The target is a FAS1-like dehydratase domain-containing protein from Paenibacillaceae.

Target sequence: MNKIRFQVQLTTENIVQYAHSIASPLQRIGGAAVAPSTMPVTFWKTADVPWLPLKAAMIHGTQQFTYHAPLMAGMNLNCELSLVAVKHKAGRSGLLMFYTHSLICYHRDKPIAEAETVLIGRGEMI

Starting minibinder sequence: QAWMTKKLDFLDEDGEPLDTDEQLEKFLRAENKEMSKELLKKMKKYKKAVRKMKENGESIDPANIVDAIEKVNAQ

Computed backbone of the complex, before any changes:
């Protein structure tokens, strides 16, 4: 089973920096900065993902985010990242491998945001 | 109850990955209905950085694209 856990601390500085990087207007609720909807793509960048050798030269296939509440500055999230499926398909230039990831982010023991990420690798099965 | 769902598809009609310029533009448009004048001016540099990532055999997932954008903006 390929599952890891890690923590993400949402700070105003990180949210503002991300919003500025993608030229998105900063959103606020009650004075607290709200993470832009695509920000969770960055959450597992620094995590030690045991299947990283699978991802050399990976390409993004699809991304889905599901929010149960806005992600706001001041939240500490406990996150679980899982590799939940691997499948293959013949492509125009050879075999394509599709790696489906599930990210679940908890705030105070309740799921607050979820993401599904499909990454695509070329070549052989692992 | 779901507050919001957002879906991004970086594949063409045949289920193959879009080229890097298209993936970058689609990612940025996910948060920007209209591209700002500032972002449009920077777009050439962002595309060049992402193309270089692909040439070097690096993964071109959105987190790596964000890293490339941040490096360009720090100059």
């Amino acid at each position: 089973m390929n599952k890891i856990r890690f923590q993400v601390q949402l700070t105003t500085e990180n949210i503002v920096q991300y919003a500025h990087s993608i030229a998105s207007p900063l959103q606020r609720i009650g004075g607290a900065a709200v993470a832009p909807s695509t920000m969770p793509v960055t959450f597992w960048k620094t995590a030690d993902v045991p299947w990283l050798p699978l991802k050399a030269a990976m390409i993004h296939g699809t991304q889905q985010f599901t929010y149960h509440a806005p992600l706001m500055a001041g939240m500490n999230l406990n996150c679980e990242l899982s590799l939940v499926a691997v499948k293959h398909k013949a492509g125009r230039s050879g075999l394509l491998m599709f790696y489906t990831h599930s990210l679940i982010c908890y705030h105070r023991d309740k799921p607050i945001a979820e993401a599904e990420t499909v990454l695509i690798g070329r070549g052989e099965m692992i | 109850q779901a507050w919001m769902t957002k879906k991004l598809d970086f594949l063409d009609e045949d289920g193959e990955p879009l080229d890097t310029d298209e993936q970058l533009e689609k990612f940025l448009r996910a948060e920007n209905k209209e591209m700002s004048k500032e972002l449009l001016k920077k777009m050439k540099k962002y595309k060049k950085a992402v193309r270089k990532m692909k040439e070097n055999g690096e993964s071109i997932d959105p987190a790596n694209i964000v890293d490339a954008i941040e490096k360009v903006n720090a100059q």

All structures and binding outcomes here come from a model's predictions for each variant, not from measurements.

## Variant 1

Q: The binder's M4, in its strand, touches target Y67 and pairs with its backbone. What does M4W do?

A: Predicted affinity falls sharply. Tryptophan keeps both interactions, but the binder shifts and its K6 loses packing against target S37 and F65. The larger ring probably cannot fit without disturbing the strand.

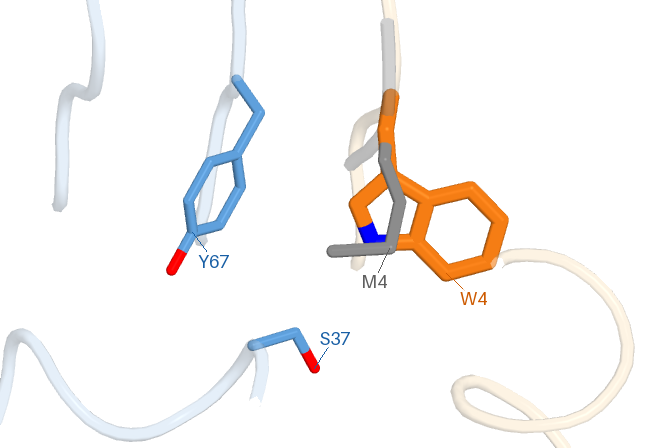
M4W beside target S37 and Y67, with the old side chain gray, the new one orange and target residues blue. Dashes in these pictures mark polar contacts in a single prediction; the text counts only contacts that most of the models share.

## Variant 2

Q: V66, in the binder's third helix, rests against target Y18 and T42. How does V66F fare?

A: The calculation disfavors it. Phenylalanine reaches the same neighbors, which suggests that valine already fills this space adequately.

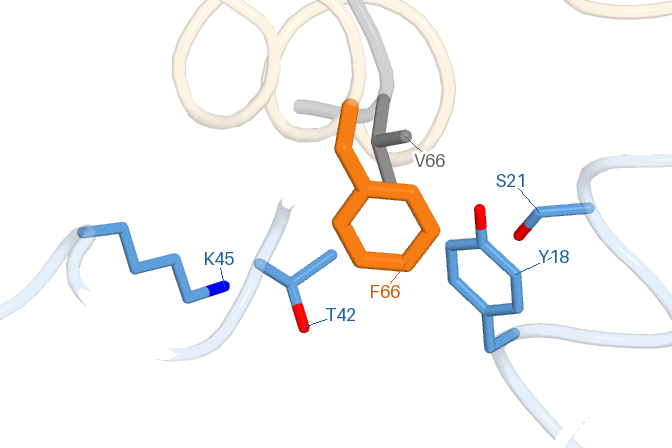
V66F with target Y18, S21, T42 and K45.

## Variant 3

Q: The binder's loop residue N32 hydrogen-bonds to the backbone of target I22. What follows from N32D?

A: The modelled interface deteriorates greatly. Aspartate makes no stable contact, and binder E31 loses a hydrogen bond to target T38. Asparagine's amide can donate a hydrogen bond to a backbone carbonyl and aspartate's carboxylate cannot, which likely explains the loss.

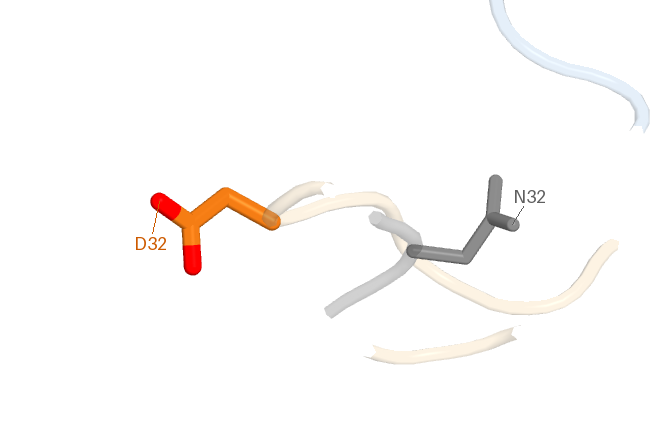
N32D, with the old binder laid onto the new pose and no target residue near enough to draw.

## Variant 4

Q: E70, in the binder's third helix, only grazes target Q17 and S21. What happens with E70Y?

A: Predicted affinity increases, and this becomes the running best. Tyrosine lies against target Q17, Y18 and S21, while binder D61 gains hydrogen bonds to target T46. The broad ring probably covers helical surface that glutamate left exposed.

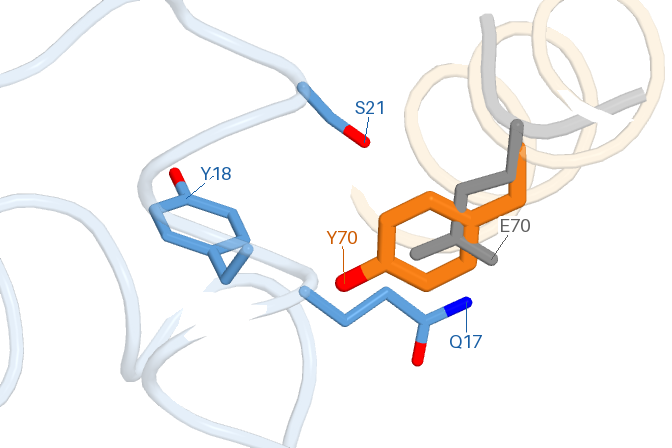
E70Y with target Q17, Y18 and S21.

## Variant 5

Q: The binder's loop residue D14 forms a salt bridge with target R92 and a backbone hydrogen bond to target K89. What does D14W do?

A: By the model, this variant is much less likely to bind. Tryptophan touches R92 but makes neither polar interaction, and the binder shifts, separating its M4 from target Y67. The charge pair may help hold the loop in position.

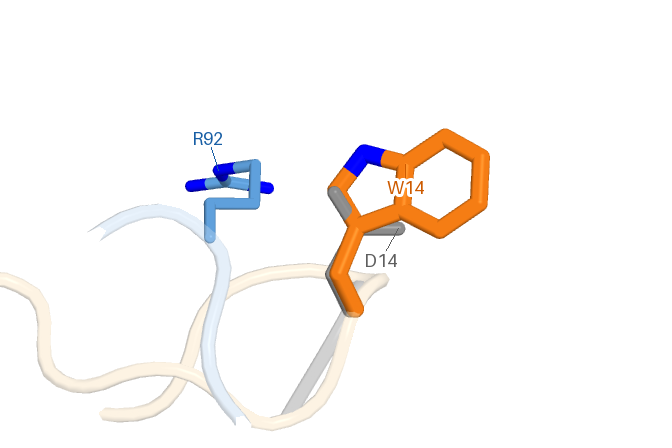
D14W beside target R92.

## Variant 6

Q: Near the binder's N-terminus, W3 contacts target Y67 through P70. In its helices, Q23 meets target I59 and H60, and Y70 covers target Q17, Y18 and S21. How does W3K+Q23E+Y70F compare?

A: It is strongly disfavored by the calculation. K3 and E23 have no lasting contacts, and the binder moves so that F70 lies by target H68, A69, K110 and I112, a different patch. No single change can be blamed.

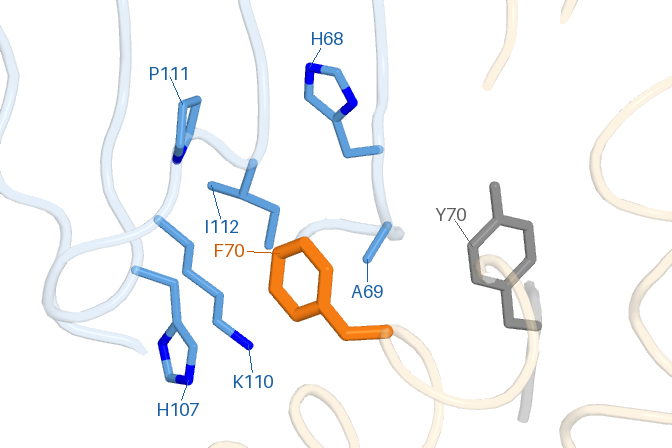
Y70F near target H68, A69, K110 and I112, with the old binder laid onto the new pose.

## Variant 7

Q: In the binder's loops, E16 touches target G91, R92 and L96, and N32 bonds to target I22. A30, in its first helix, brushes target T38. What comes of E16Y+A30S+N32G?

A: Predicted affinity is lower. Y16 contacts target K89 and L96 and bonds to the backbone of A90 instead of R92. S30 stays marginal, and G32 loses the I22 bond. That loss echoes N32D and may contribute, though it is not isolated here.

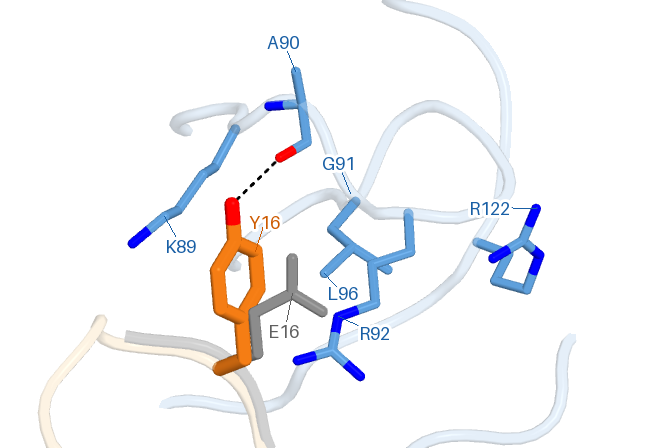
E16Y with target K89, A90, R92 and L96.

## Variant 8

Q: T5, in the binder's strand, leans on target Q64. What is the effect of T5K?

A: The modelled interface deteriorates. Lysine touches target T66 instead, and binder I60 loses contact with target I59. Threonine's branched side chain favors strand conformations, which may matter here.

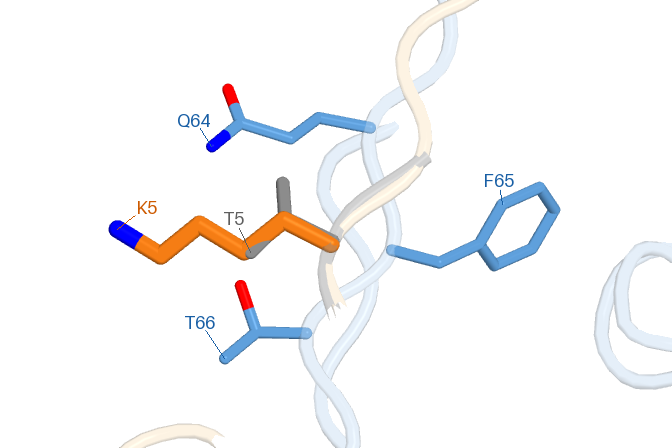
T5K alongside target Q64, F65 and T66.

## Variant 9

Q: The binder's loop residue D12 forms a salt bridge with target R92, its first-helix F27 contacts target T38 and V41, and its second-helix Y46 skims target S21. What does D12A+F27N+Y46F do?

A: Predicted affinity decreases steeply. A12 and N27 lose their hold, and the binder repositions, bringing F46 against target I29 and P70. Removing a charge pair and a hydrophobic contact together plausibly unseats it, but each change's share is unknown.

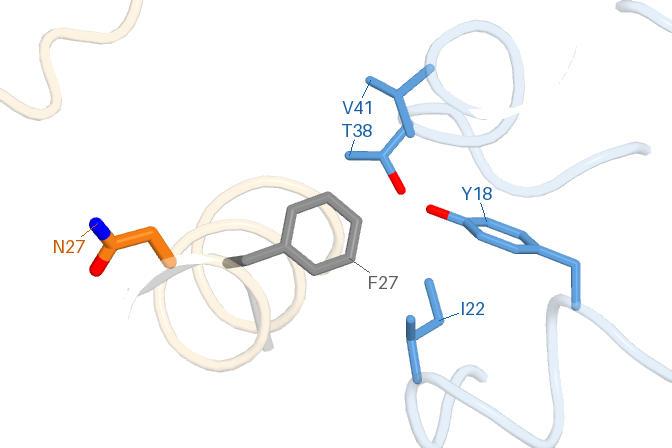
F27N with target Y18, I22, T38 and V41.

## Variant 10

Q: F10, in the loop after the binder's strand, lies against target H60 and G61 and pairs with the G61 backbone. How does F10N fare?

A: The calculation heavily disfavors it. Asparagine keeps the G61 bond and adds one to the H60 backbone, yet the binder shifts and its M4 leaves target Y67. An extra hydrogen bond apparently cannot replace nonpolar bulk here.

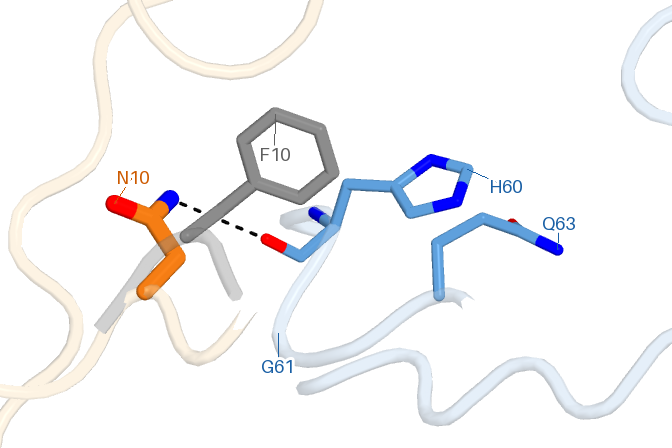
F10N beside target H60, G61 and Q63.

## Variant 11

Q: L28, in the binder's first helix, touches target I22. What happens with L28I?

A: Binding becomes less likely, by the model. Isoleucine still meets I22, while binder D61 loses its hydrogen bonds to target T46. The local contacts do not explain the result.

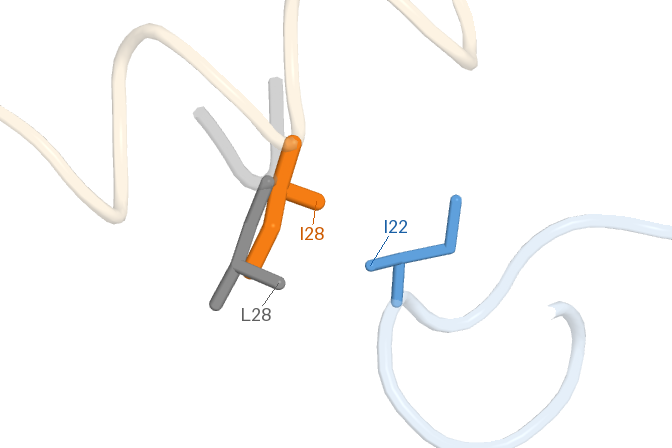
L28I beside target I22.

## Variant 12

Q: The binder's loop residue L11 sits against target G61 and T62. What follows from L11Y?

A: Predicted affinity is far lower. Tyrosine keeps G61 but trades T62 for target F98 and I120, and the binder shifts, losing the pairing of its M4 with target Y67. Accommodating the longer side chain may pull the strand out of place.

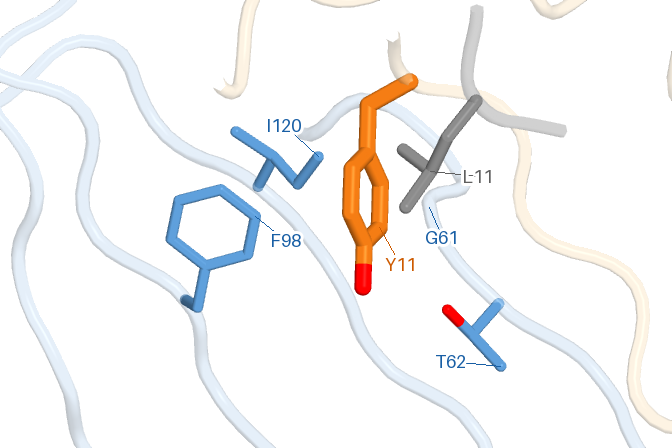
L11Y with target G61, T62, F98 and I120.

## Variant 13

Q: In the binder's loops, F10 contacts target H60 and G61, G57 has no stable partner, and D61 touches target K45 and L119 and bonds to T46. What does F10L+G57W+D61T do?

A: The modelled interface improves, and all three changes join E70Y in the running best. L10 retains the H60 contact and G61 bond, W57 grazes target A57, and T61 lies against target M58 and L119. Leucine probably preserves the nonpolar character that F10N removed, and threonine's methyl group may suit its hydrophobic neighbors, but the credit cannot be divided.

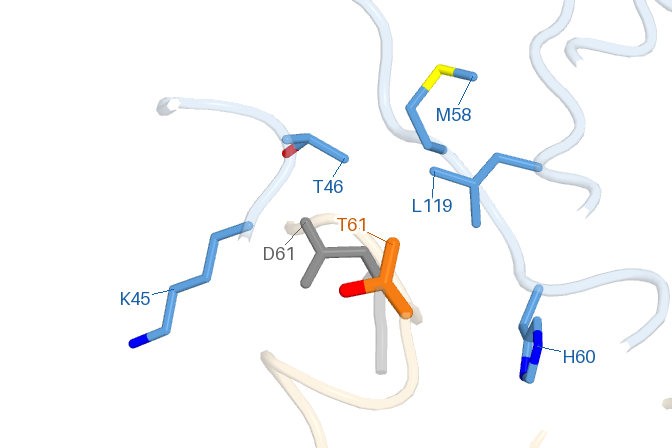
D61T with target K45, T46, M58 and L119.

## Variant 14

Q: P62, at the start of the binder's third helix, touches target V41 and H60. How does P62W compare?

A: Predicted affinity is essentially unchanged, so the running best keeps proline. Tryptophan adds a backbone hydrogen bond to H60 and reaches target T38, Q63 and F65. Binder K6 and L8 lose some packing, which may offset those gains.

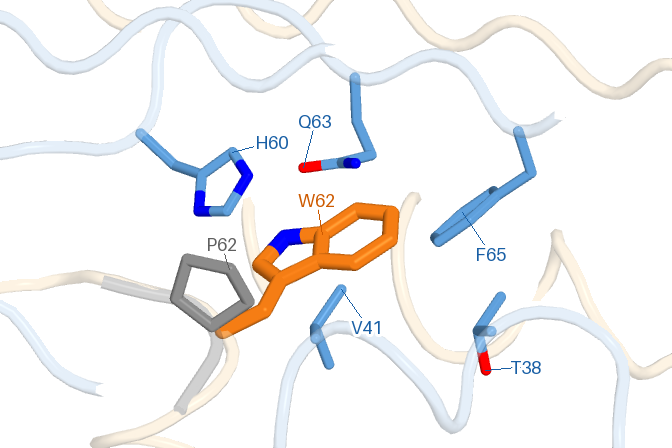
P62W among target T38, V41, H60, Q63 and F65.

## Variant 15

Q: With the binder's P62 still against target V41 and H60, what does P62L do?

A: The calculation favors it, making it the running best. Leucine keeps both neighbors and adds a backbone hydrogen bond to H60, presumably through the amide hydrogen that proline lacks. Tryptophan makes that bond too, so leucine's more modest size probably also matters.

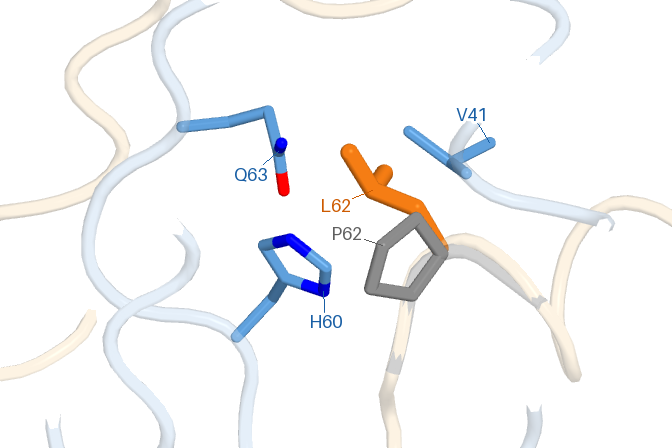
P62L with target V41, H60 and Q63.

## Variant 16

Q: The binder's strand residue K6 bonds to target S37 and the F65 backbone, its loop residue E58 brushes target A57, and its L62 meets target V41 and H60. What comes of K6Y+E58I+L62T?

A: The modelled interface deteriorates severely, and the running best stands. Y6 keeps the F65 pairing and touches target T38 but loses S37, while I58 has no stable contact. Binder T62 touches V41 and hydrogen-bonds to H60 but loses the packing against it. The losses at either position 6 or 62 could be responsible.

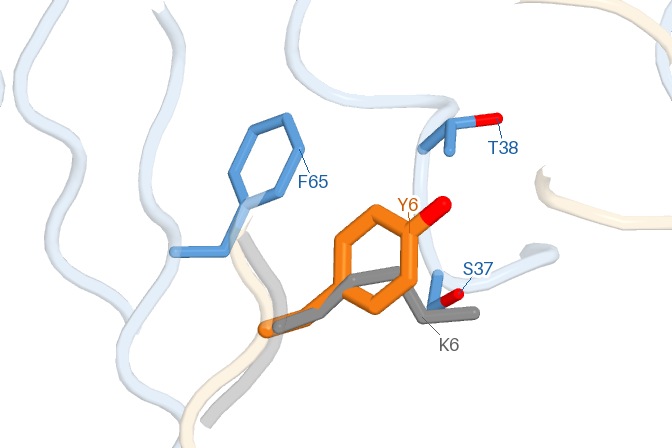
K6Y beside target S37, T38 and F65.

## The overall best

The best design carries F10L+G57W+D61T+P62L+E70Y. Its interface is modelled with confidence, and its predicted affinity is far higher than that of the starting design.

Final sequence: QAWMTKKLDLLDEDGEPLDTDEQLEKFLRAENKEMSKELLKKMKKYKKAVRKMKENWESITLANIVDAIYKVNAQ

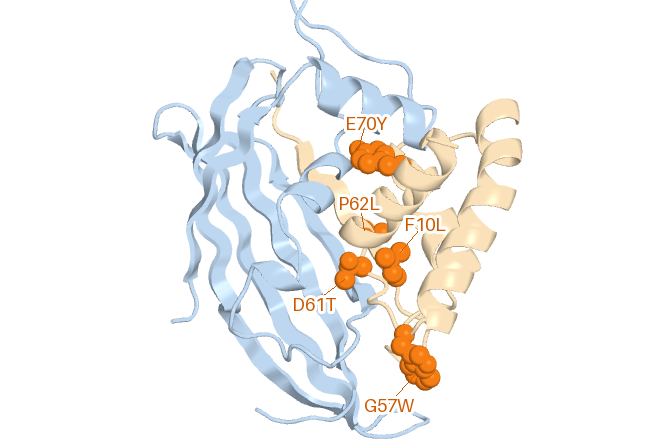
The whole final complex, with the target pale blue, the binder pale orange and side chains that differ from the start as orange spheres.

## What this target wants

The predictions favor a binder whose residues 4 to 10 pair, backbone to backbone, with the target strand from G61 to Y67. Along and beside this stretch, they prefer methionine to tryptophan at 4, threonine to lysine at 5, a nonpolar residue at 10, and leucine to tyrosine at 11.

They also favor keeping the binder's polar anchors: aspartate at 14 facing target R92, asparagine at 32 for the backbone of target I22, and the neighboring E31 bonds to target S37 and T38. In the binder's third helix, they favor leucine at 62 against target V41 and H60, compact valine at 66, and tyrosine at 70 over target Q17, Y18 and S21.

The calculation disfavors large aromatic rings at binder positions 4, 11, 14 and 66, and a negative charge at 32. New contacts seem to offer little when they come at the expense of the strand's fit.